The target was a TusA-related sulfurtransferase from Planctomycetia: MKVHSLNCQGMNCPMPIVELTKAARTLSEGDQIEVTATDMAFKPDVEAWARRMGHQITSYESDGEVQKAVISLGPPK

The starting binder was a nanobody (VHH): QWQLVESGGGLVQAGGSLRLSCTASGFAVSDYDMAWYRQTAGNEREWVAFIVSDGRTEYAKSVKGRFTISRDNAKNTVYLQMNSLKPEDTAVYYCATTDFDPETYIFRKYWGQGTPVTVSS

The site lay mostly on the target's helices. The nanobody's framework and CDR2 covered target Met40, Ala41, Lys43, Pro44 and Glu47, while CDR1 and CDR2 both reached target Arg51. CDR3 lay across a largely nonpolar patch that included target Ile17, Trp49 and Met53, with the charged Asp45 and Arg52 alongside. Residues are numbered sequentially along each chain, not by an antibody scheme. All structures and binding effects described here were computed, not measured.

The first design changed Val52 to Gly in CDR2 and Tyr105 to Gln in CDR3, and was predicted to bind far less avidly than the starting baseline. Val52 had rested against target Arg51, and Tyr105 against target Thr21. The variant could not be placed reliably on the target, so lost packing was only a possible cause.

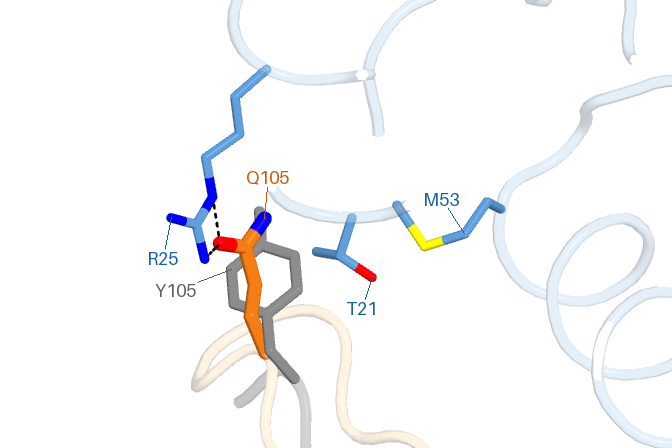
Tyr105 to Gln near target Thr21, Arg25 and Met53, with the old side chain gray, the new one orange and target residues blue. Throughout, dashed lines are the polar contacts of just the one model drawn; a bond that most other predictions lack is treated as absent in the text.

After Phe50 to Met in CDR2 and Phe100 to Leu in CDR3, predicted binding deteriorated. Phe50 had covered target Lys43, Pro44 and Glu47, and Phe100 had met target Ile17, Trp49, Arg52 and Met53. Both replacements stayed hydrophobic but gave up a flat ring. No dependable structure emerged, and neither mutation could be blamed individually.

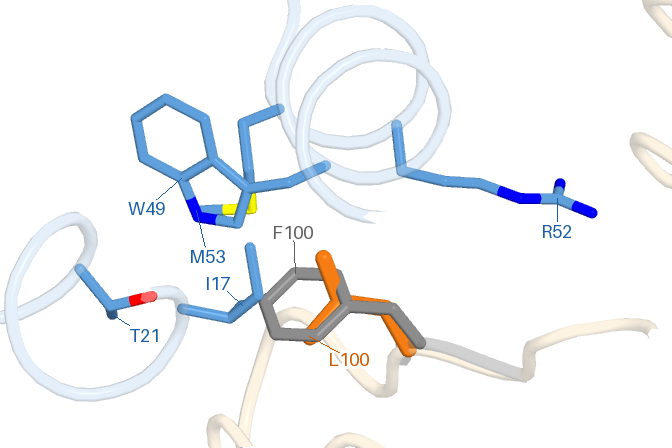
Phe100 to Leu among target Ile17, Trp49, Arg52 and Met53.

For Ser53 to Val in CDR2 with Pro102 to Phe in CDR3, the computed call was that binding went up. Binder position 53 only grazed target Arg51 with either side chain. Pro102 had skimmed target Arg52 and Met53, whereas Phe102 settled against target Met53 and Lys77, suggesting a benefit from its longer nonpolar reach. Binder Phe100 traded target Ile17 for Thr21, and binder Phe107 lost target Pro14. Both mutations entered the baseline.

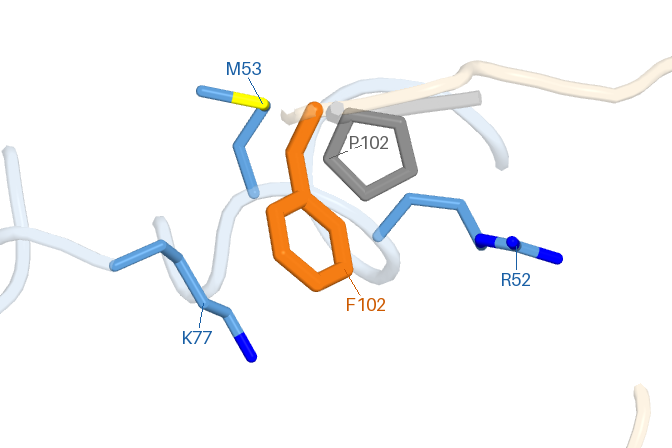
Pro102 to Phe beside target Arg52, Met53 and Lys77.

The Phe100 to Val variant was predicted to bind more avidly than that baseline, and replaced it. Valine kept the contacts with target Trp49, Arg52 and Met53, but lost target Thr21 and a backbone hydrogen bond to Arg52. Those losses did not explain the gain. A compact, branched side chain may simply have fitted this stretch of helix with less strain.

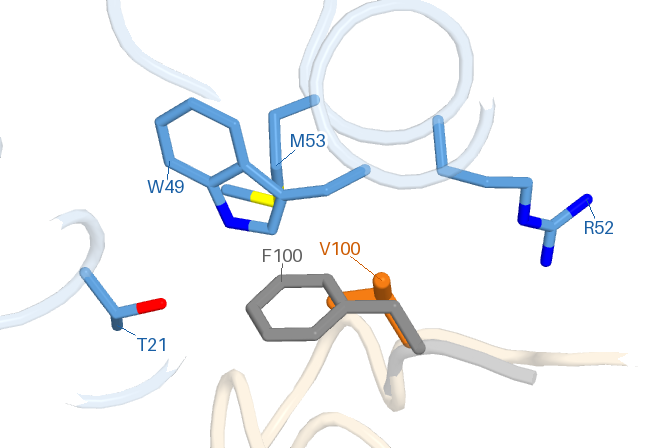
Phe100 to Val with target Thr21, Trp49, Arg52 and Met53.

Following Val100 to Tyr and Tyr105 to Phe, modelled binding deteriorated sharply. In the baseline, Val100 touched target Trp49, Arg52 and Met53, and Tyr105 now lay against target Arg25 and Met53. The variant had no trustworthy placement. Restoring a ring at position 100 may have crowded the helix, although removal of the hydroxyl at 105 could also have mattered.

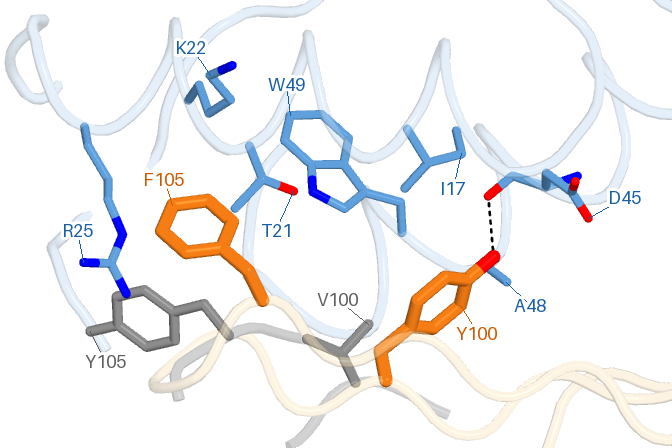
Val100 to Tyr and Tyr105 to Phe near target Ile17, Thr21, Arg25 and Trp49.

With Arg56 to Asn in CDR2, Val100 to Phe and Phe102 to Pro, predicted binding was far down. Arg56 had formed a salt bridge with target Glu47, while the shorter, neutral Asn56 made no lasting contact. Phe100 met target Trp49 and Met53 and made a backbone hydrogen bond to Arg52, and Pro102 only brushed the Arg52 that Phe102 had leaned on. Binder Glu58 gained a salt bridge to target Lys43, but binder Phe107 lost target Trp49. The lost charge pair and thinner CDR3 packing may both have contributed.

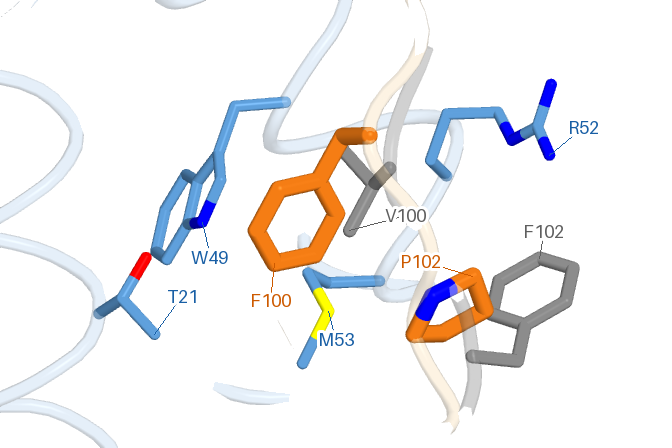
Val100 to Phe and Phe102 to Pro by target Thr21, Trp49, Arg52 and Met53.

The design carrying Asp33 to Glu in CDR1, Glu58 to Ala in CDR2 and Tyr105 to Leu was expected to bind far less avidly than the baseline. Asp33 had paired with target Arg51, Glu58 had sat near the like-charged target Glu47, and Tyr105 had contacted target Arg25 and Met53. Any relief of repulsion by alanine was apparently outweighed, but the complex was too uncertain to show how.

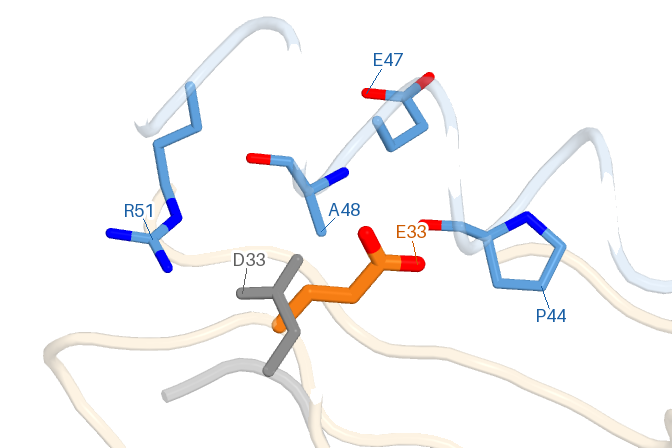
Asp33 to Glu beside target Pro44, Glu47, Ala48 and Arg51.

Computed binding after Thr98 to Tyr and Lys109 to Arg, both in CDR3, worsened greatly. Thr98 had lightly touched target Asp45 and Ala48, and Lys109 had lain against Asp45 in a salt bridge. Arginine preserved the charge, so added bulk near that aspartate was a plausible problem, though no reliable model confirmed it.

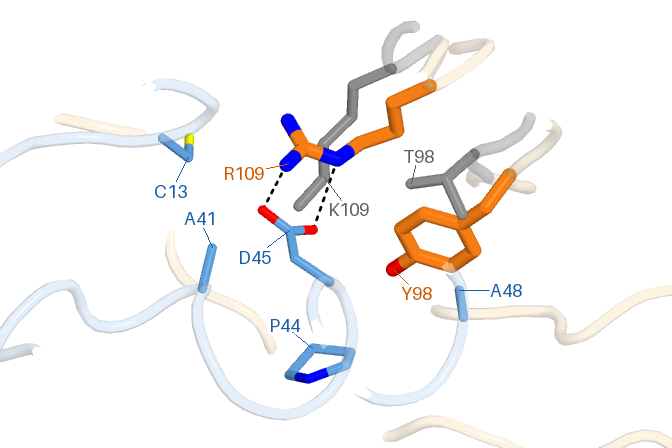
Lys109 to Arg and Thr98 to Tyr around target Cys13, Pro44, Asp45 and Ala48.

The prediction for Val52 to Ala with Val100 to Pro was a steep fall in binding. The valines had contacted target Arg51 and the target's Trp49, Arg52 and Met53 cluster, respectively, and the new contacts were unresolved. Alanine offers less surface, while proline restricts the backbone and removes its amide hydrogen. Either could have been costly.

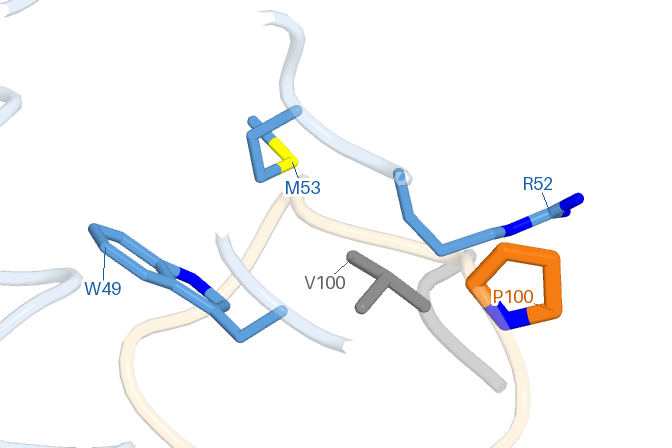
Val100 to Pro, laid onto the earlier design's pose, with target Trp49, Arg52 and Met53.

The variant with Phe102 to Pro alone was predicted to bind less avidly than the baseline. Phe102 had rested on target Arg52, whereas proline touched target Lys77. Binder Val53 gained contact with target Arg51, binder Val100 gained a backbone hydrogen bond to target Arg52, and binder Arg56 no longer sat near Arg51, but binder Phe107 lost target Trp49. This isolated reversal supported phenylalanine at 102, perhaps for both its packing and its effect on loop shape.

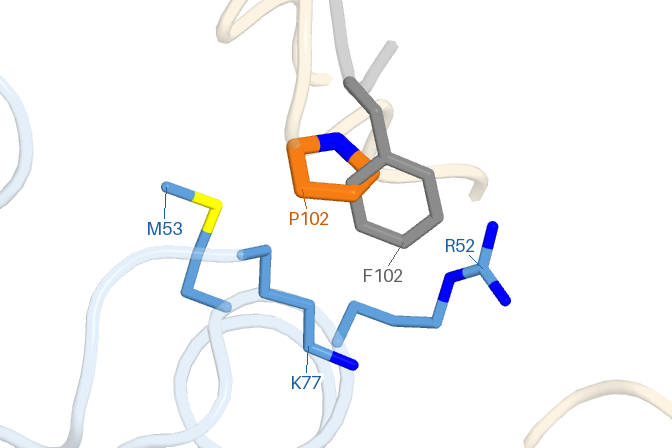
Phe102 to Pro next to target Arg52, Met53 and Lys77.

After Phe102 to Val and Phe107 to Trp, modelled binding deteriorated severely. Val102 made only glancing contact with target Arg52 and Met53. Trp107 kept phenylalanine's contacts with target Ile17, Asp45 and Trp49 and added Pro14 and Ala48. Binder Val53 and Glu58 also engaged target Arg51 and Lys43, respectively, yet binder Val100 lost target Trp49. The larger ring may have displaced its neighbor while packing at 102 weakened, so touching more of the target did not guarantee a better fit.

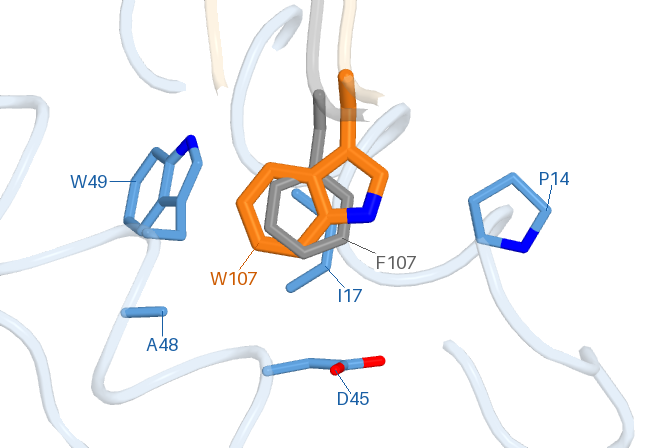
Phe107 to Trp among target Pro14, Ile17, Asp45, Ala48 and Trp49.

For Asp99 to Gln with Val100 to Trp, the computed call was far weaker binding. Asp99 had formed a salt bridge with target Arg52, beside Val100's contacts with target Trp49, Arg52 and Met53. No convincing arrangement was found. The pair removed a complementary charge and put a very large ring where valine had outperformed phenylalanine, and their effects could not be separated.

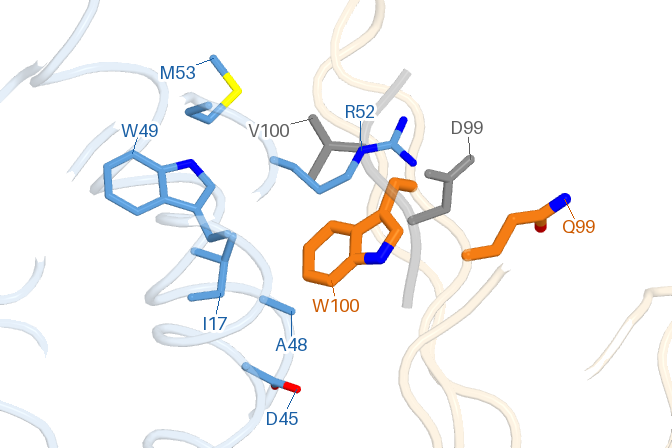
Val100 to Trp and Asp99 to Gln near target Ala48, Trp49, Arg52 and Met53.

The design combining Asp33 to Ser, Tyr105 to Arg and Lys109 to Asn was expected to bind much less avidly than the baseline. It removed the charges that had paired with target Arg51 and Asp45, and introduced a positive charge where tyrosine had met target Arg25 and Met53. Poorer charge matching was a reasonable inference, although the binding geometry remained uncertain.

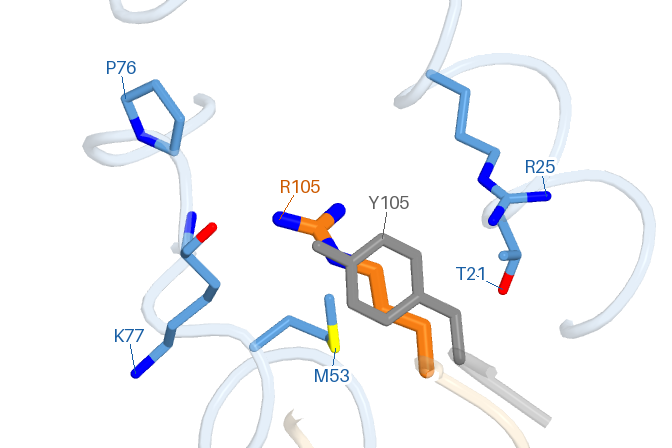
Tyr105 to Arg, overlaid on the earlier design's pose, with target Thr21, Arg25, Met53 and Lys77.

Predicted binding after Phe50 to Tyr and Tyr105 to Pro declined steeply. The first mutation added a hydroxyl to the ring covering target Lys43, Pro44 and Glu47, and the second removed the ring lying on target Arg25 and Met53. A poorly accommodated hydroxyl or a distorted CDR3 could have been responsible, but there was no credible structure to inspect.

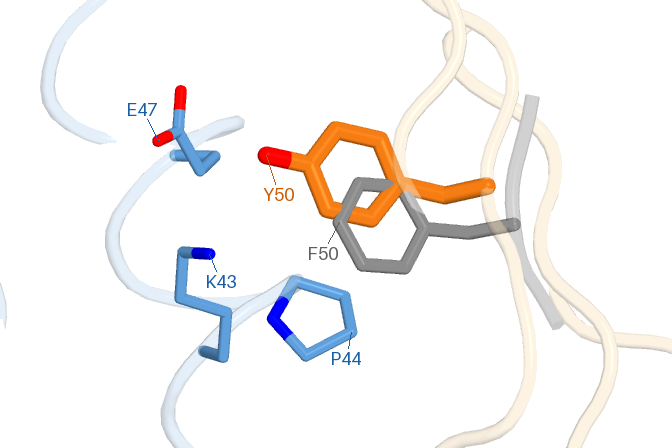
Phe50 to Tyr against target Lys43, Pro44 and Glu47.

For Asp33 to Thr alone, computed binding was far down. The charge that had paired with target Arg51 was gone, and the nanobody could not be positioned with confidence. Threonine, short and branched close to the backbone, may have given up that salt bridge without supplying anything in return.

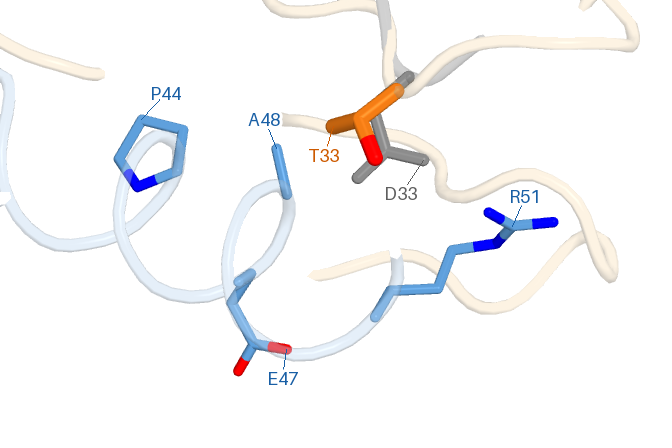
Asp33 to Thr near target Pro44, Glu47, Ala48 and Arg51.

The variant with Asp33 to Gln, Thr98 to Lys and Asp99 to Trp was predicted to bind far less avidly than the baseline. The aspartates had paired with target Arg51 and Arg52, and Thr98 had just reached target Asp45 and Ala48. The new contacts could not be established, but more bulk and a more positive surface plausibly suited this arginine-bearing helix poorly.

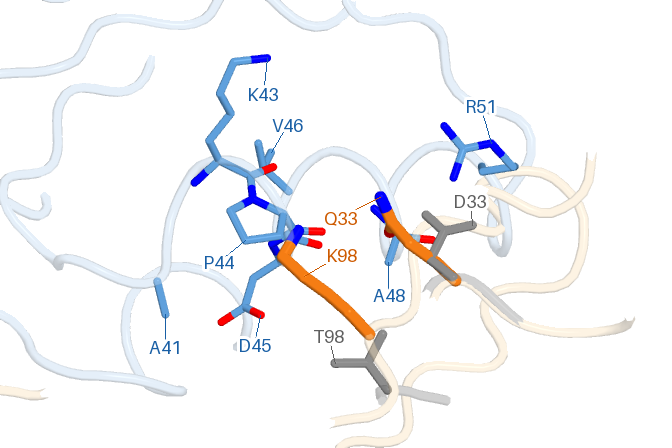
Thr98 to Lys and Asp33 to Gln, placed on the earlier design's pose, with target Pro44, Asp45, Ala48 and Arg51.

After Asp33 to Leu, Tyr105 to Glu and Phe107 to Leu, predicted binding improved, and all three were kept. Leu33 exchanged the salt bridge to target Arg51 for packing against target Pro44, Glu47 and Ala48. Glu105 retained target Met53, touched Thr21 and formed salt bridges with Arg25 and Lys77. Leu107 held target Ile17 and Asp45 while trading Trp49 for Pro14.

Elsewhere, binder Val53 took over from Val52 against target Arg51, and binder Arg56 was no longer close to that like charge. Binder Glu58 paired with target Lys43 and binder Thr98 settled on target Ala48, while binder Trp47 lost its backbone hydrogen bond with target Met40. Nonpolar packing at 33 and charge matching at 105 were plausible sources of the gain, but none of the three mutations was tested alone.

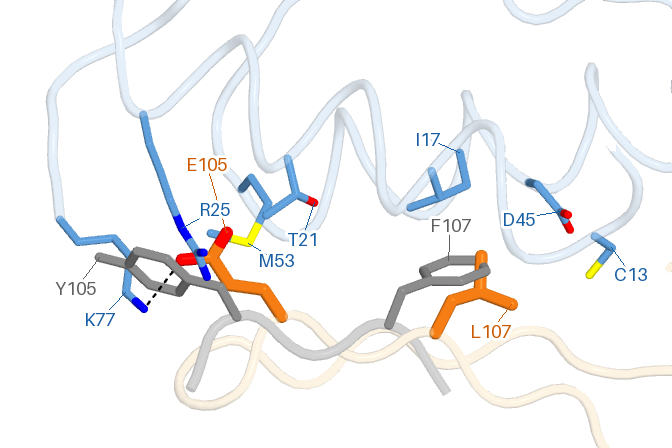
Phe107 to Leu and Tyr105 to Glu with target Ile17, Thr21, Arg25, Asp45, Met53 and Lys77.

That design ranked best overall, with a confidently modelled interface and far better predicted binding than the start. It differed from the start by Leu33, Val53, Val100, Phe102, Glu105 and Leu107, giving this sequence: QWQLVESGGGLVQAGGSLRLSCTASGFAVSDYLMAWYRQTAGNEREWVAFIVVDGRTEYAKSVKGRFTISRDNAKNTVYLQMNSLKPEDTAVYYCATTDVDFETEILRKYWGQGTPVTVSS

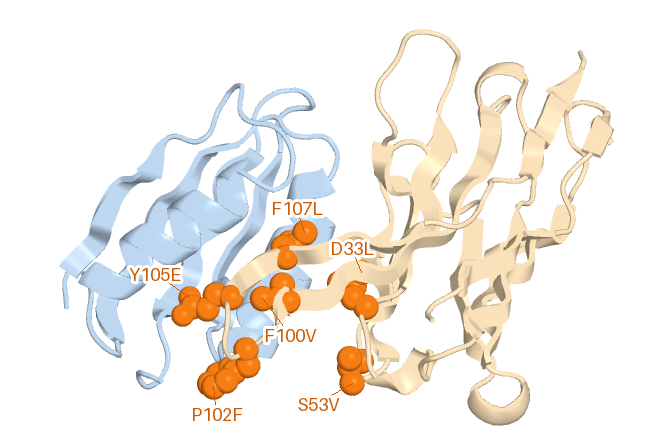
The whole final complex, with the target pale blue, the binder pale orange and side chains that differ from the start as orange spheres.

The predictions favored a binder with closely fitted nonpolar side chains, bordered by complementary charges. The clearest preferences were for compact valine over phenylalanine at binder position 100, against target Trp49 and Arg52, and for phenylalanine over proline at 102, by target Arg52, Met53 and Lys77. Leucines at 33 and 107 and a glutamate at 105, facing target Arg25 and Lys77, were favored as a set. Binder Tyr37, Trp47 and Phe50 supplied aromatic cover for target Ala41, Lys43 and Pro44, and binder Val53 met target Arg51. Binder Arg56, Glu58, Asp99 and Lys109 paired with target Glu47, Lys43, Arg52 and Asp45, respectively, though their individual worth was not isolated.

The predictions disfavored threonine at binder position 33 and proline at 102. On the weaker evidence of combined mutations, they also argued against bulky residues at 98, large rings or proline at 100, tryptophan at 107, arginine or proline at 105, replacing Phe50, shrinking Val52, and removing a salt bridge without adding packing in its place.